Designing a nanobody against a transcriptional regulator

The target is a transcriptional regulator from the TACK group: MDKDLTFFDSKGKFKILRILLKENEINISALLKRTKISYKFVERYLTELEKEGLIRQKRFGKIRIISLEDNKVTRILRDFFTELEDVEEENYIKGYA

The starting nanobody, numbered sequentially along its chain, is: QVQLQESGGGLVQAGGSLRLSCAASGNISNIIAMGWYRQAPGKEREFVASILGGDLTNYADSVKGRFTISRDNAKNTVYLQMNSLKPEDTAVYYCAVVSLGTNSPRPLYLYWGQGTQVTVSS

A model of the two together, with the target as the first chain:
Amino acid sequence: MDKDLTFFDSKGKFKILRILLKENEINISALLKRTKISYKFVERYLTELEKEGLIRQKRFGKIRIISLEDNKVTRILRDFFTELEDVEEENYIKGYA
Amino acid sequence: QVQLQESGGGLVQAGGSLRLSCAASGNISNIIAMGWYRQAPGKEREFVASILGGDLTNYADSVKGRFTISRDNAKNTVYLQMNSLKPEDTAVYYCAVVSLGTNSPRPLYLYWGQGTQVTVSS
């Protein structure tokens, strides 16, 4: 009910961030396939994450690579999320709902 | 504009226990994660434990089974129960908080406490 819900109510945005925290980078085609989020929503979430300083994008024509930024916030987030594979996504998302 | 007040540090004999607290106050819009780091003299600051959202906890291997993190969301306070303390746990313990900002779109911010000394004697 409190502060966690505004960021993480965007399940898609959190899903994208988790992938990058674990794998550091991903191309746009793989991201769409793994998240099963529409291109329209992925584009919005990537724009928001970029404005928040969490990711960067490189474009080479139709090829886009999405990477986790390297800053103090992302290093802390990586530490905080290092064992998320041992916890169901639904349990974490439930704290949002 | 966010203030973190750590407390509960001190001197304790090996095998003993301490409970650290970190209360967040000020212009916090949303706290999404809280955690603890520690830094011994001459060493890099290292991750100890974190708690996210509901009750997702994470621990460094060196403290698993001995330390327990918990959170009081209503008070924006995180606790670290440290049991079976060893001399190797001697360090300054720092609270870390990740929150969302108030501007649109809401950015993520990182805040640090001033630290509290934990000393474990043999």

All structures and binding effects described here are predicted by computation, and none has been measured.

1. Would the binder gain from tryptophan in place of Ser29 (CDR1), isoleucine in place of Ser50 (CDR2) and aspartate in place of Leu110 (CDR3)? No, predicted binding declines. Neither the starting design nor this variant can be placed reliably on the target, so contacts cannot explain the loss.

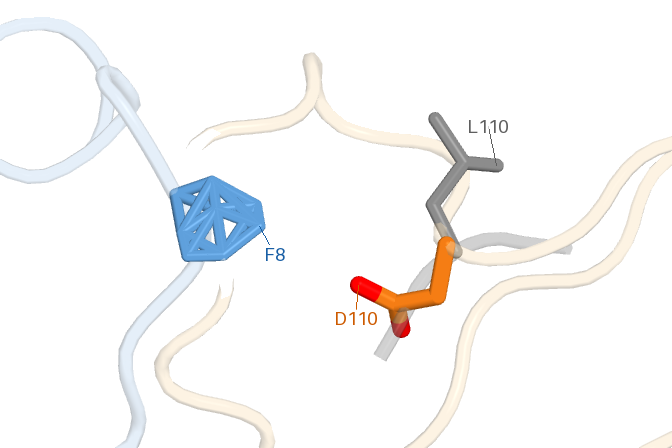
Aspartate in place of binder Leu110 is shown near target Phe8, with the designs overlaid, the old side chain gray, the new one orange and the target blue. Dashes in these pictures mark polar contacts in a single prediction; some don't hold up in repeat predictions, and the text doesn't count them.

2. How does a binder with valine in place of Ala33 (CDR1) and lysine in place of Pro105 (CDR3) compare with the starting design? It is predicted to underperform. Losing proline may loosen the loop, but with no dependable pose that remains a guess.

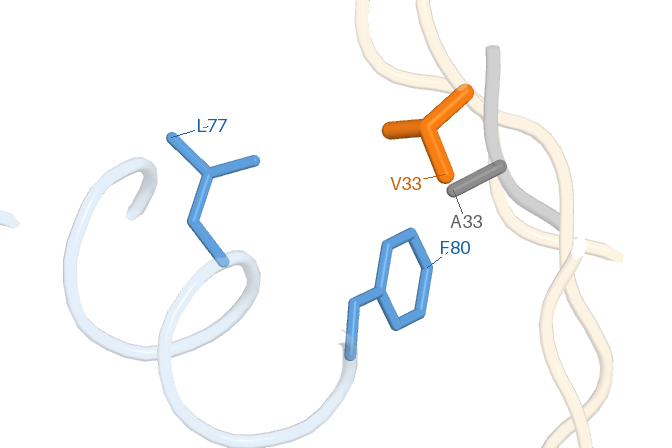
Valine replaces binder Ala33 near target Leu77 and Phe80.

3. Would you regret ordering a binder with tryptophan in place of Asn30, lysine in place of Ile31 and tryptophan in place of Met34, all in CDR1? Probably, as modelled binding gets worse. Two bulky rings could crowd the loop, though how it meets the target is unresolved.

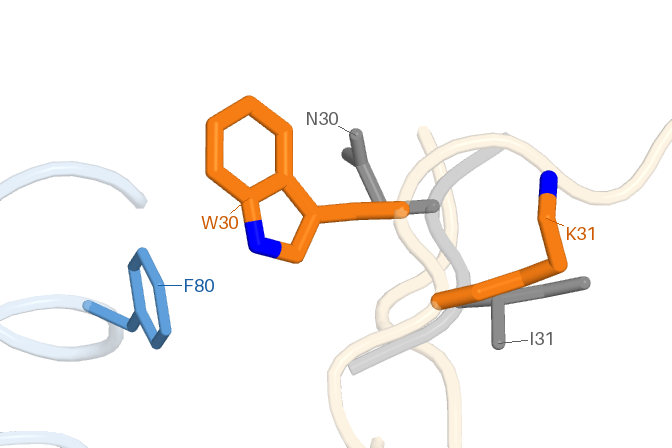
An overlay shows binder Trp30 and Lys31 replacing asparagine and isoleucine near target Phe80.

4. With tyrosine in place of both Asn30 and Gly35 (CDR1) and glycine in place of Arg106 (CDR3), does the binder become less sticky? Yes, less sticky by prediction. The swaps add aromatic bulk and remove a positive charge, but the placement is too uncertain to say which matters.

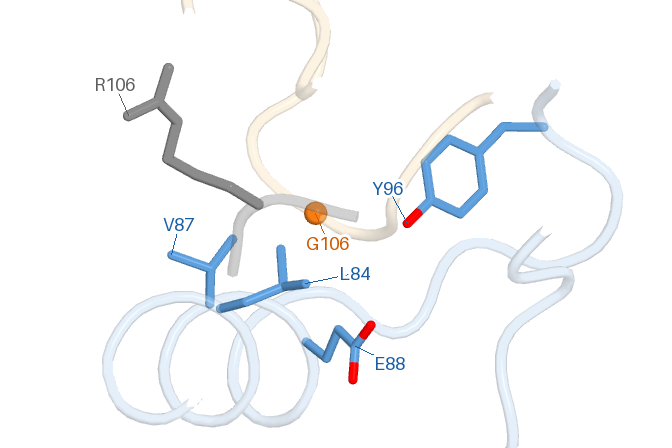
Glycine is overlaid on binder Arg106 near target Leu84, Val87, Glu88 and Tyr96.

5. With methionine in place of Ala96 and isoleucine in place of Leu110, both in CDR3, does the binder hold the target more or less avidly? Less avidly, the prediction suggests. Both positions stay hydrophobic, and no trustworthy pose is available to explain the difference.

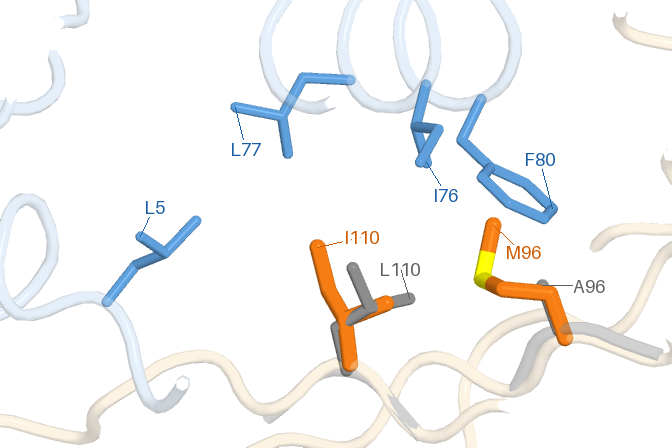
An overlay shows binder Ile110 and Met96 replacing leucine and alanine near target Leu5, Ile76, Leu77 and Phe80.

6. Do phenylalanine in place of Gly35 (CDR1) and alanine in place of Leu110 (CDR3) leave the binder's affinity intact? No, predicted affinity drops. One position gains a ring and the other loses hydrophobic surface, but their contacts are unknown.

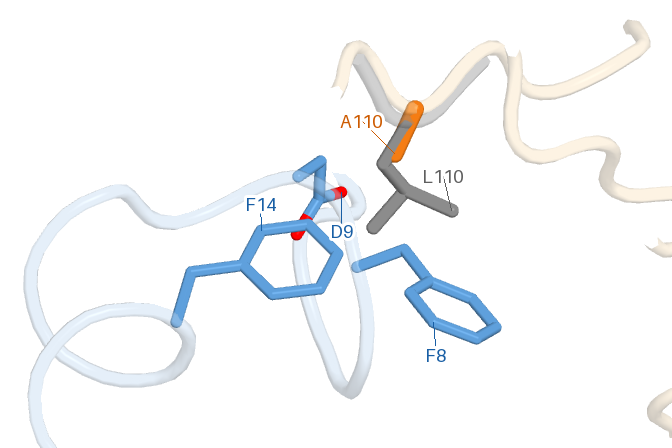
Alanine is overlaid on binder Leu110 near target Phe8, Asp9 and Phe14.

7. Would leucine in place of Ala33 (CDR1), phenylalanine in place of Leu52 (CDR2) and valine in place of Pro107 (CDR3) be worth keeping in the binder? No, computed binding declines. This added hydrophobic bulk yields no settled pose to interpret, and the starting design remains the best design so far.

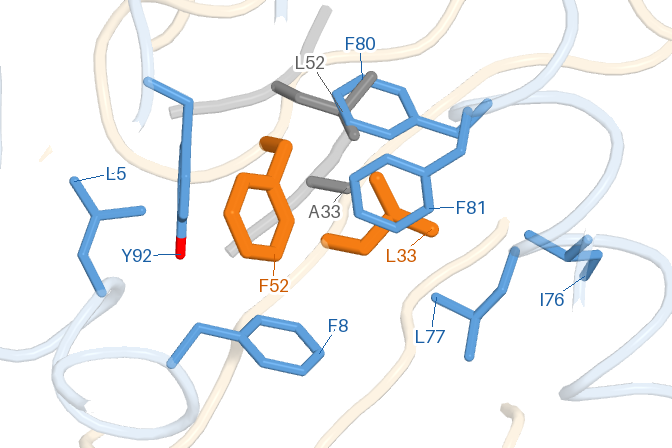
Binder Phe52 and Leu33 replace leucine and alanine near target Phe8, Leu77, Phe80 and Phe81.

8. How does a binder with isoleucine in place of Leu52 and valine in place of Asn58 (CDR2), plus tryptophan in place of Leu108 (CDR3), compare with the best design so far? It is predicted to outperform it by a wide margin, and a well-defined pose emerges. Ile52 rests against target Phe80 and Phe81, Val58 against target Glu83 and Leu84, and Trp108 against target Gly53, Asn71 and Val73. The branched side chains plausibly suit the largely greasy patch around target Phe81, while the broad indole anchors another loop. No swap can be credited alone, and all three are carried forward.

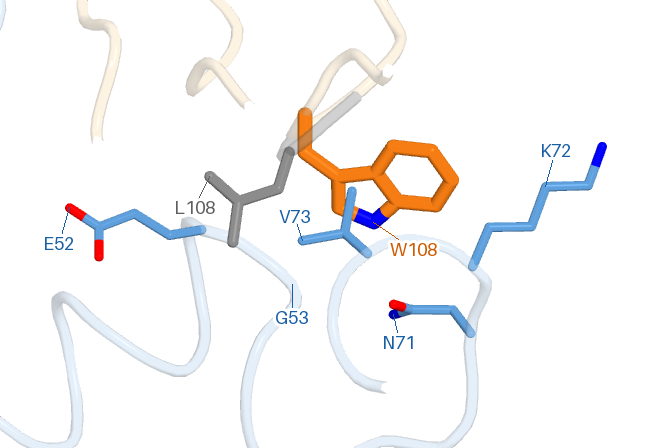
Tryptophan is overlaid on binder Leu108 near target Gly53, Asn71 and Val73.

9. Would you regret ordering a binder with valine in place of Ile32 (CDR1) and glutamine in place of Leu110 (CDR3)? Probably, because predicted binding gets far worse. Ile32 lies against target Phe7 and Leu77, and Leu110 against target Lys72 and Ile76, whereas the variant has no reliable placement. Shortening one hydrophobic side chain and making the other polar may undermine both patches, and neither swap is kept.

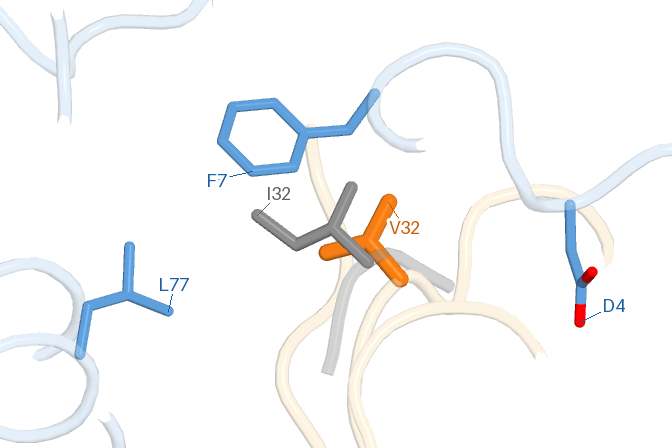
Valine is overlaid on binder Ile32 near target Asp4, Phe7 and Leu77.

10. With valine in place of Ile52 and arginine in place of Leu56 (CDR2), plus asparagine in place of Leu110 (CDR3), does the binder become less sticky? Yes, much less sticky in the model. Beforehand, Ile52 meets target Phe80 and Phe81, Leu56 meets target Phe14, Leu84 and Tyr92, and Leu110 meets target Lys72 and Ile76. Afterward the pose is uncertain. Smaller, charged or polar replacements probably suit these mostly nonpolar neighbours poorly.

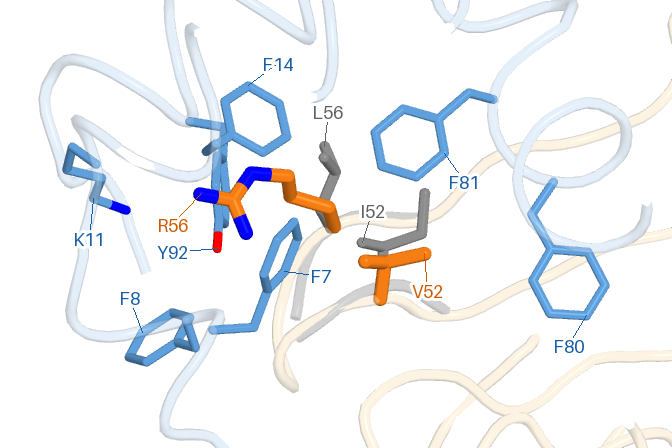
An overlay shows binder Arg56 and Val52 replacing leucine and isoleucine near target Phe14, Phe80, Phe81 and Tyr92.

11. With phenylalanine in place of Gly35 (CDR1), methionine in place of Gly53 (CDR2) and isoleucine in place of Trp108 (CDR3), does the binder hold on more or less avidly? Far less avidly, by prediction. Binder Gly35 only grazes target Phe80, binder Gly53 skims target Leu5, Phe8 and Tyr92, and Trp108 leans on target Gly53, Asn71 and Val73. The variant loses its defined pose, perhaps through crowding at the glycine sites or loss of the indole. Variant 8 remains the best design so far.

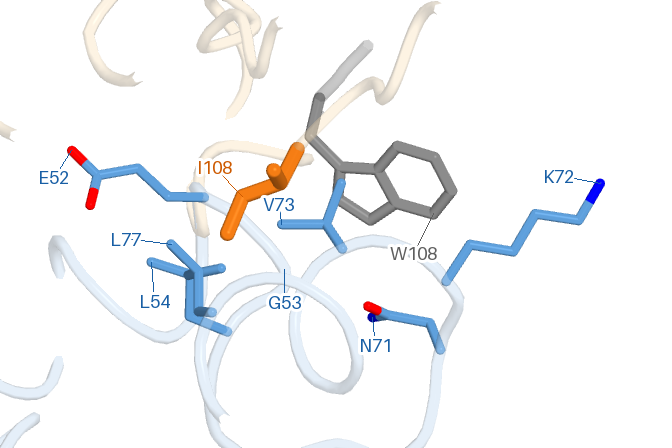
Isoleucine is overlaid on binder Trp108 near target Gly53, Asn71 and Val73.

12. Do phenylalanine in place of Ile32 (CDR1), tyrosine in place of Gly54 and alanine in place of Tyr59 (both CDR2) leave the binder's affinity unchanged? No, predicted affinity increases. Where Ile32 touches target Phe7 and Leu77, Phe32 nestles among target Phe8, Phe14, Leu77 and Phe81. Gly54 brushes target Leu5 while Tyr54 finds no consistent partner, and position 59 only grazes target Glu83 either way. The binder also shifts: its Phe47 and Val58 reach target Thr82, Ile52 leaves target Phe80, Val58 leaves target Glu83, and Lys64 moves its salt bridge from target Glu85 to Glu83. A ring joining an aromatic cluster is a plausible, though unisolated, source of the gain. All three swaps are kept.

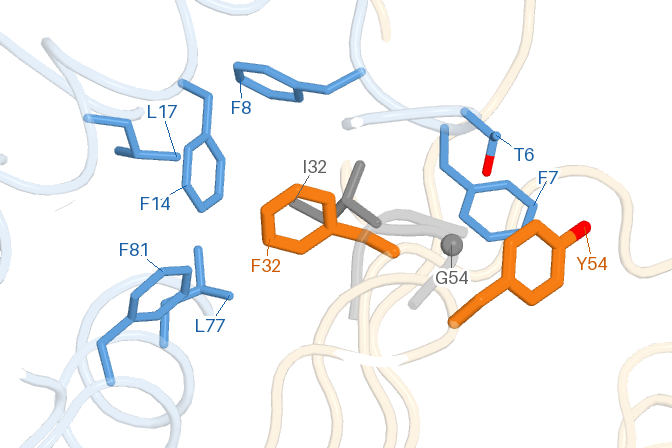
Binder Phe32 and Tyr54 replace isoleucine and glycine near target Phe7, Phe8, Phe14, Leu77 and Phe81.

13. Would proline in place of Gly35 (CDR1), phenylalanine in place of Tyr54 (CDR2) and alanine in place of Arg106 (CDR3) be worth keeping in the binder? No, predicted binding declines sharply. Arg106 forms salt bridges with target Asp9 and Glu52, despite the nearby positive charge of target Lys13, and Ala106 makes no lasting contact. As the pose moves, binder Phe32 loses target Phe81, and framework Tyr37 loses target Ile76 and Phe80. There are gains too: Pro35 presses on target Phe80, Phe54 meets target Phe7, binder Asn30 hydrogen-bonds to target Glu52, and binder Ile31 forms backbone hydrogen bonds with target Thr6 and Phe8. These apparently cannot repay the lost charge pairing and packing.

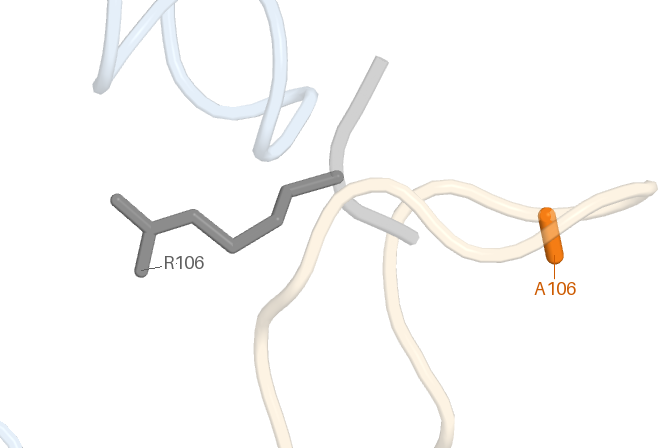
Alanine is overlaid on binder Arg106, with no target residue near enough to draw.

14. How does a binder with proline in place of Ser29 (CDR1) and methionine in place of Leu100 (CDR3) compare with variant 12, the best design so far? It is predicted to outperform it. Leu100 only skims target Phe7, whereas Met100 settles against target Phe8. Binder Ile52 picks up target Phe7, Val58 loses target Thr82, and position 29 has no regular partner before or after. Flexible methionine may reach the aromatic patch more easily, and proline may stiffen CDR1, but their effects cannot be separated. Both are carried forward.

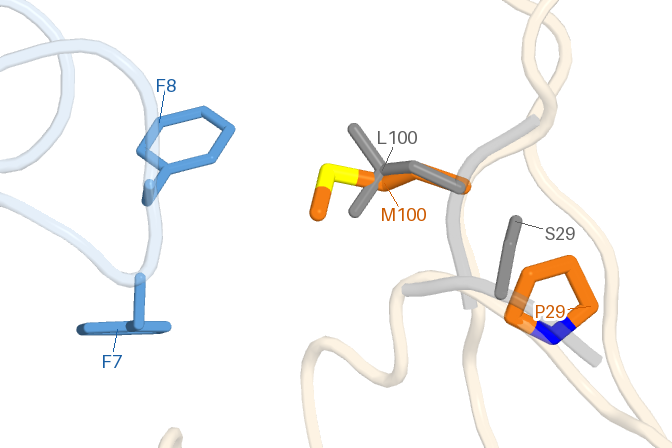
Binder Met100 and Pro29 replace leucine and serine, with target Phe7 and Phe8 drawn.

15. Would you regret ordering a binder with arginine in place of Val58 (CDR2), proline in place of Arg106 and serine in place of Trp108 (both CDR3)? Probably, since modelled binding gets much worse. Position 58 keeps touching target Leu84, but Pro106 gives up the salt bridges to target Asp9 and Glu52. Trp108 by now covers target Phe8, Leu54, Val73 and Leu77 and hydrogen-bonds to Glu52; serine manages only Val73 and a hydrogen bond to the Glu52 backbone. In the shifted pose, binder Phe32 gains target Leu17 and Pro107 gains target Glu52, while Met100 loses target Phe8 and Pro105 loses target Lys51. A weakened CDR3 grip is the likely cause.

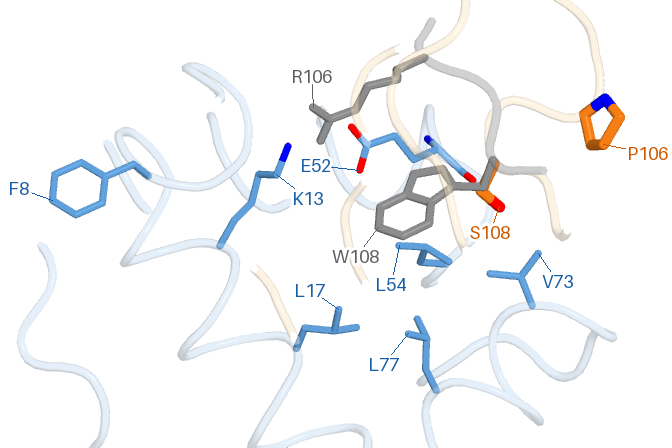
Binder Ser108 and Pro106 replace tryptophan and arginine near target Phe8, Glu52, Leu54, Val73 and Leu77.

16. With asparagine in place of Val58 (CDR2) and serine in place of both Gly101 and Trp108 (CDR3), does the binder become less sticky? Yes, it is expected to be far less sticky. Asn58 retains target Leu84, adds Glu83 and hydrogen-bonds to the backbone of target Phe80, and position 101 still has no steady partner. Ser108, however, holds none of tryptophan's contacts. The binder moves, bringing Phe32 to target Leu17 and Met100 to target Leu54, but parting Ile52 from target Phe7, Pro105 from target Lys51 and Arg106 from target Asp9. The missing indole probably outweighs the new hydrogen bond.

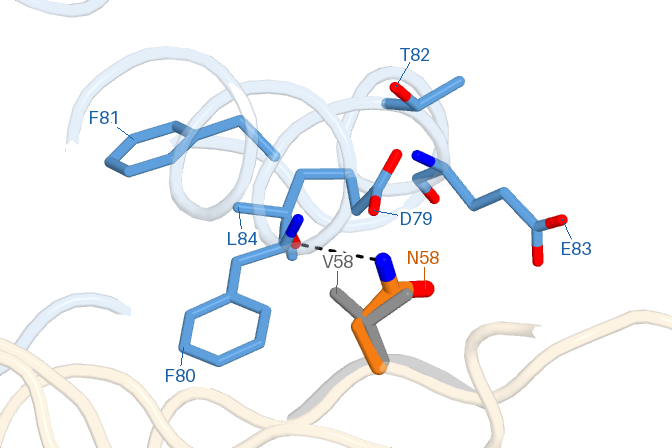
Asparagine is overlaid on binder Val58 near target Phe80, Glu83 and Leu84.

17. With arginine in place of Pro29 (CDR1), valine in place of Asp55 (CDR2) and leucine in place of Trp108 (CDR3), does the binder hold on more or less avidly? Much less avidly, the model suggests, and the pose becomes uncertain. Of the replaced residues, only Trp108 steadily engages the target. Leucine is hydrophobic but lacks the indole's breadth and cannot donate its hydrogen bond to target Glu52, which may explain the loss, although removing proline could contribute. Variant 14 stays the best design so far.

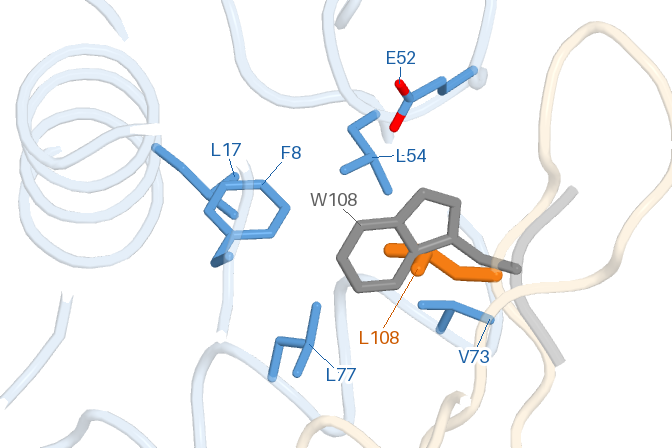
Leucine is overlaid on binder Trp108 near target Phe8, Glu52, Leu54, Val73 and Leu77.

18. Do alanine in place of Ser50 and tyrosine in place of Gly53, both in CDR2, leave the binder's affinity intact? No, predicted affinity drops. Ala50 still touches target Phe80 but lacks serine's hydrogen bond to its backbone. Binder Gly53 grazes target Phe7, while Tyr53 lies against target Phe14 and Tyr96. Binder Phe47 and Val58 gain target Glu83, and Val58 also gains target Phe80, yet binder Phe32, Ile52 and Tyr54 all lose target Phe7. The losses seem to dominate, and neither swap is kept.

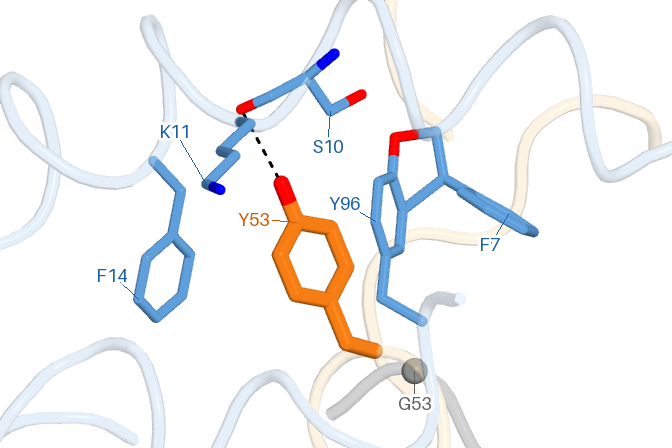
Tyrosine replaces binder Gly53 near target Phe7, Phe14 and Tyr96.

The best design overall is variant 14, predicted to bind far better than the start and with a well-defined interface. It carries Pro29, Phe32, Ile52, Tyr54, Val58, Ala59, Met100 and Trp108.

Its sequence is: QVQLQESGGGLVQAGGSLRLSCAASGNIPNIFAMGWYRQAPGKEREFVASIIGYDLTVAADSVKGRFTISRDNAKNTVYLQMNSLKPEDTAVYYCAVVSMGTNSPRPWYLYWGQGTQVTVSS

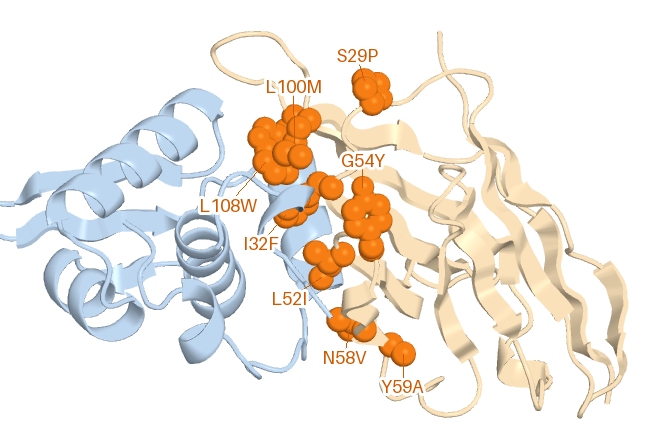
The final complex shows the target in pale blue and the binder in pale orange, with side chains that differ from the start as orange spheres.

For this target, the predictions favor hydrophobic coverage of a phenylalanine-rich surface. On the binder, that means an aromatic Phe32 among target Phe7, Phe8, Phe14, Leu77 and Phe81, and a broad Trp108 that combines packing with a hydrogen bond to target Glu52. Nonpolar binder residues Ile52, Leu56, Val58, Met100 and Leu110 extend the cover, helped by the framework rings of Tyr37, Phe47 and Trp112. Polar groups are favored where they have partners: binder Arg106 with target Asp9 and Glu52, Ser50 with the backbone of target Phe80, and Tyr37 with target Asp79.

The predictions disfavor shrinking binder Trp108, removing the charge of Arg106, making Leu110 polar and replacing Gly35. Because every variant combines swaps, each of these preferences is an inference. Together they argue against adding new contacts at the expense of the existing aromatic packing and salt bridges.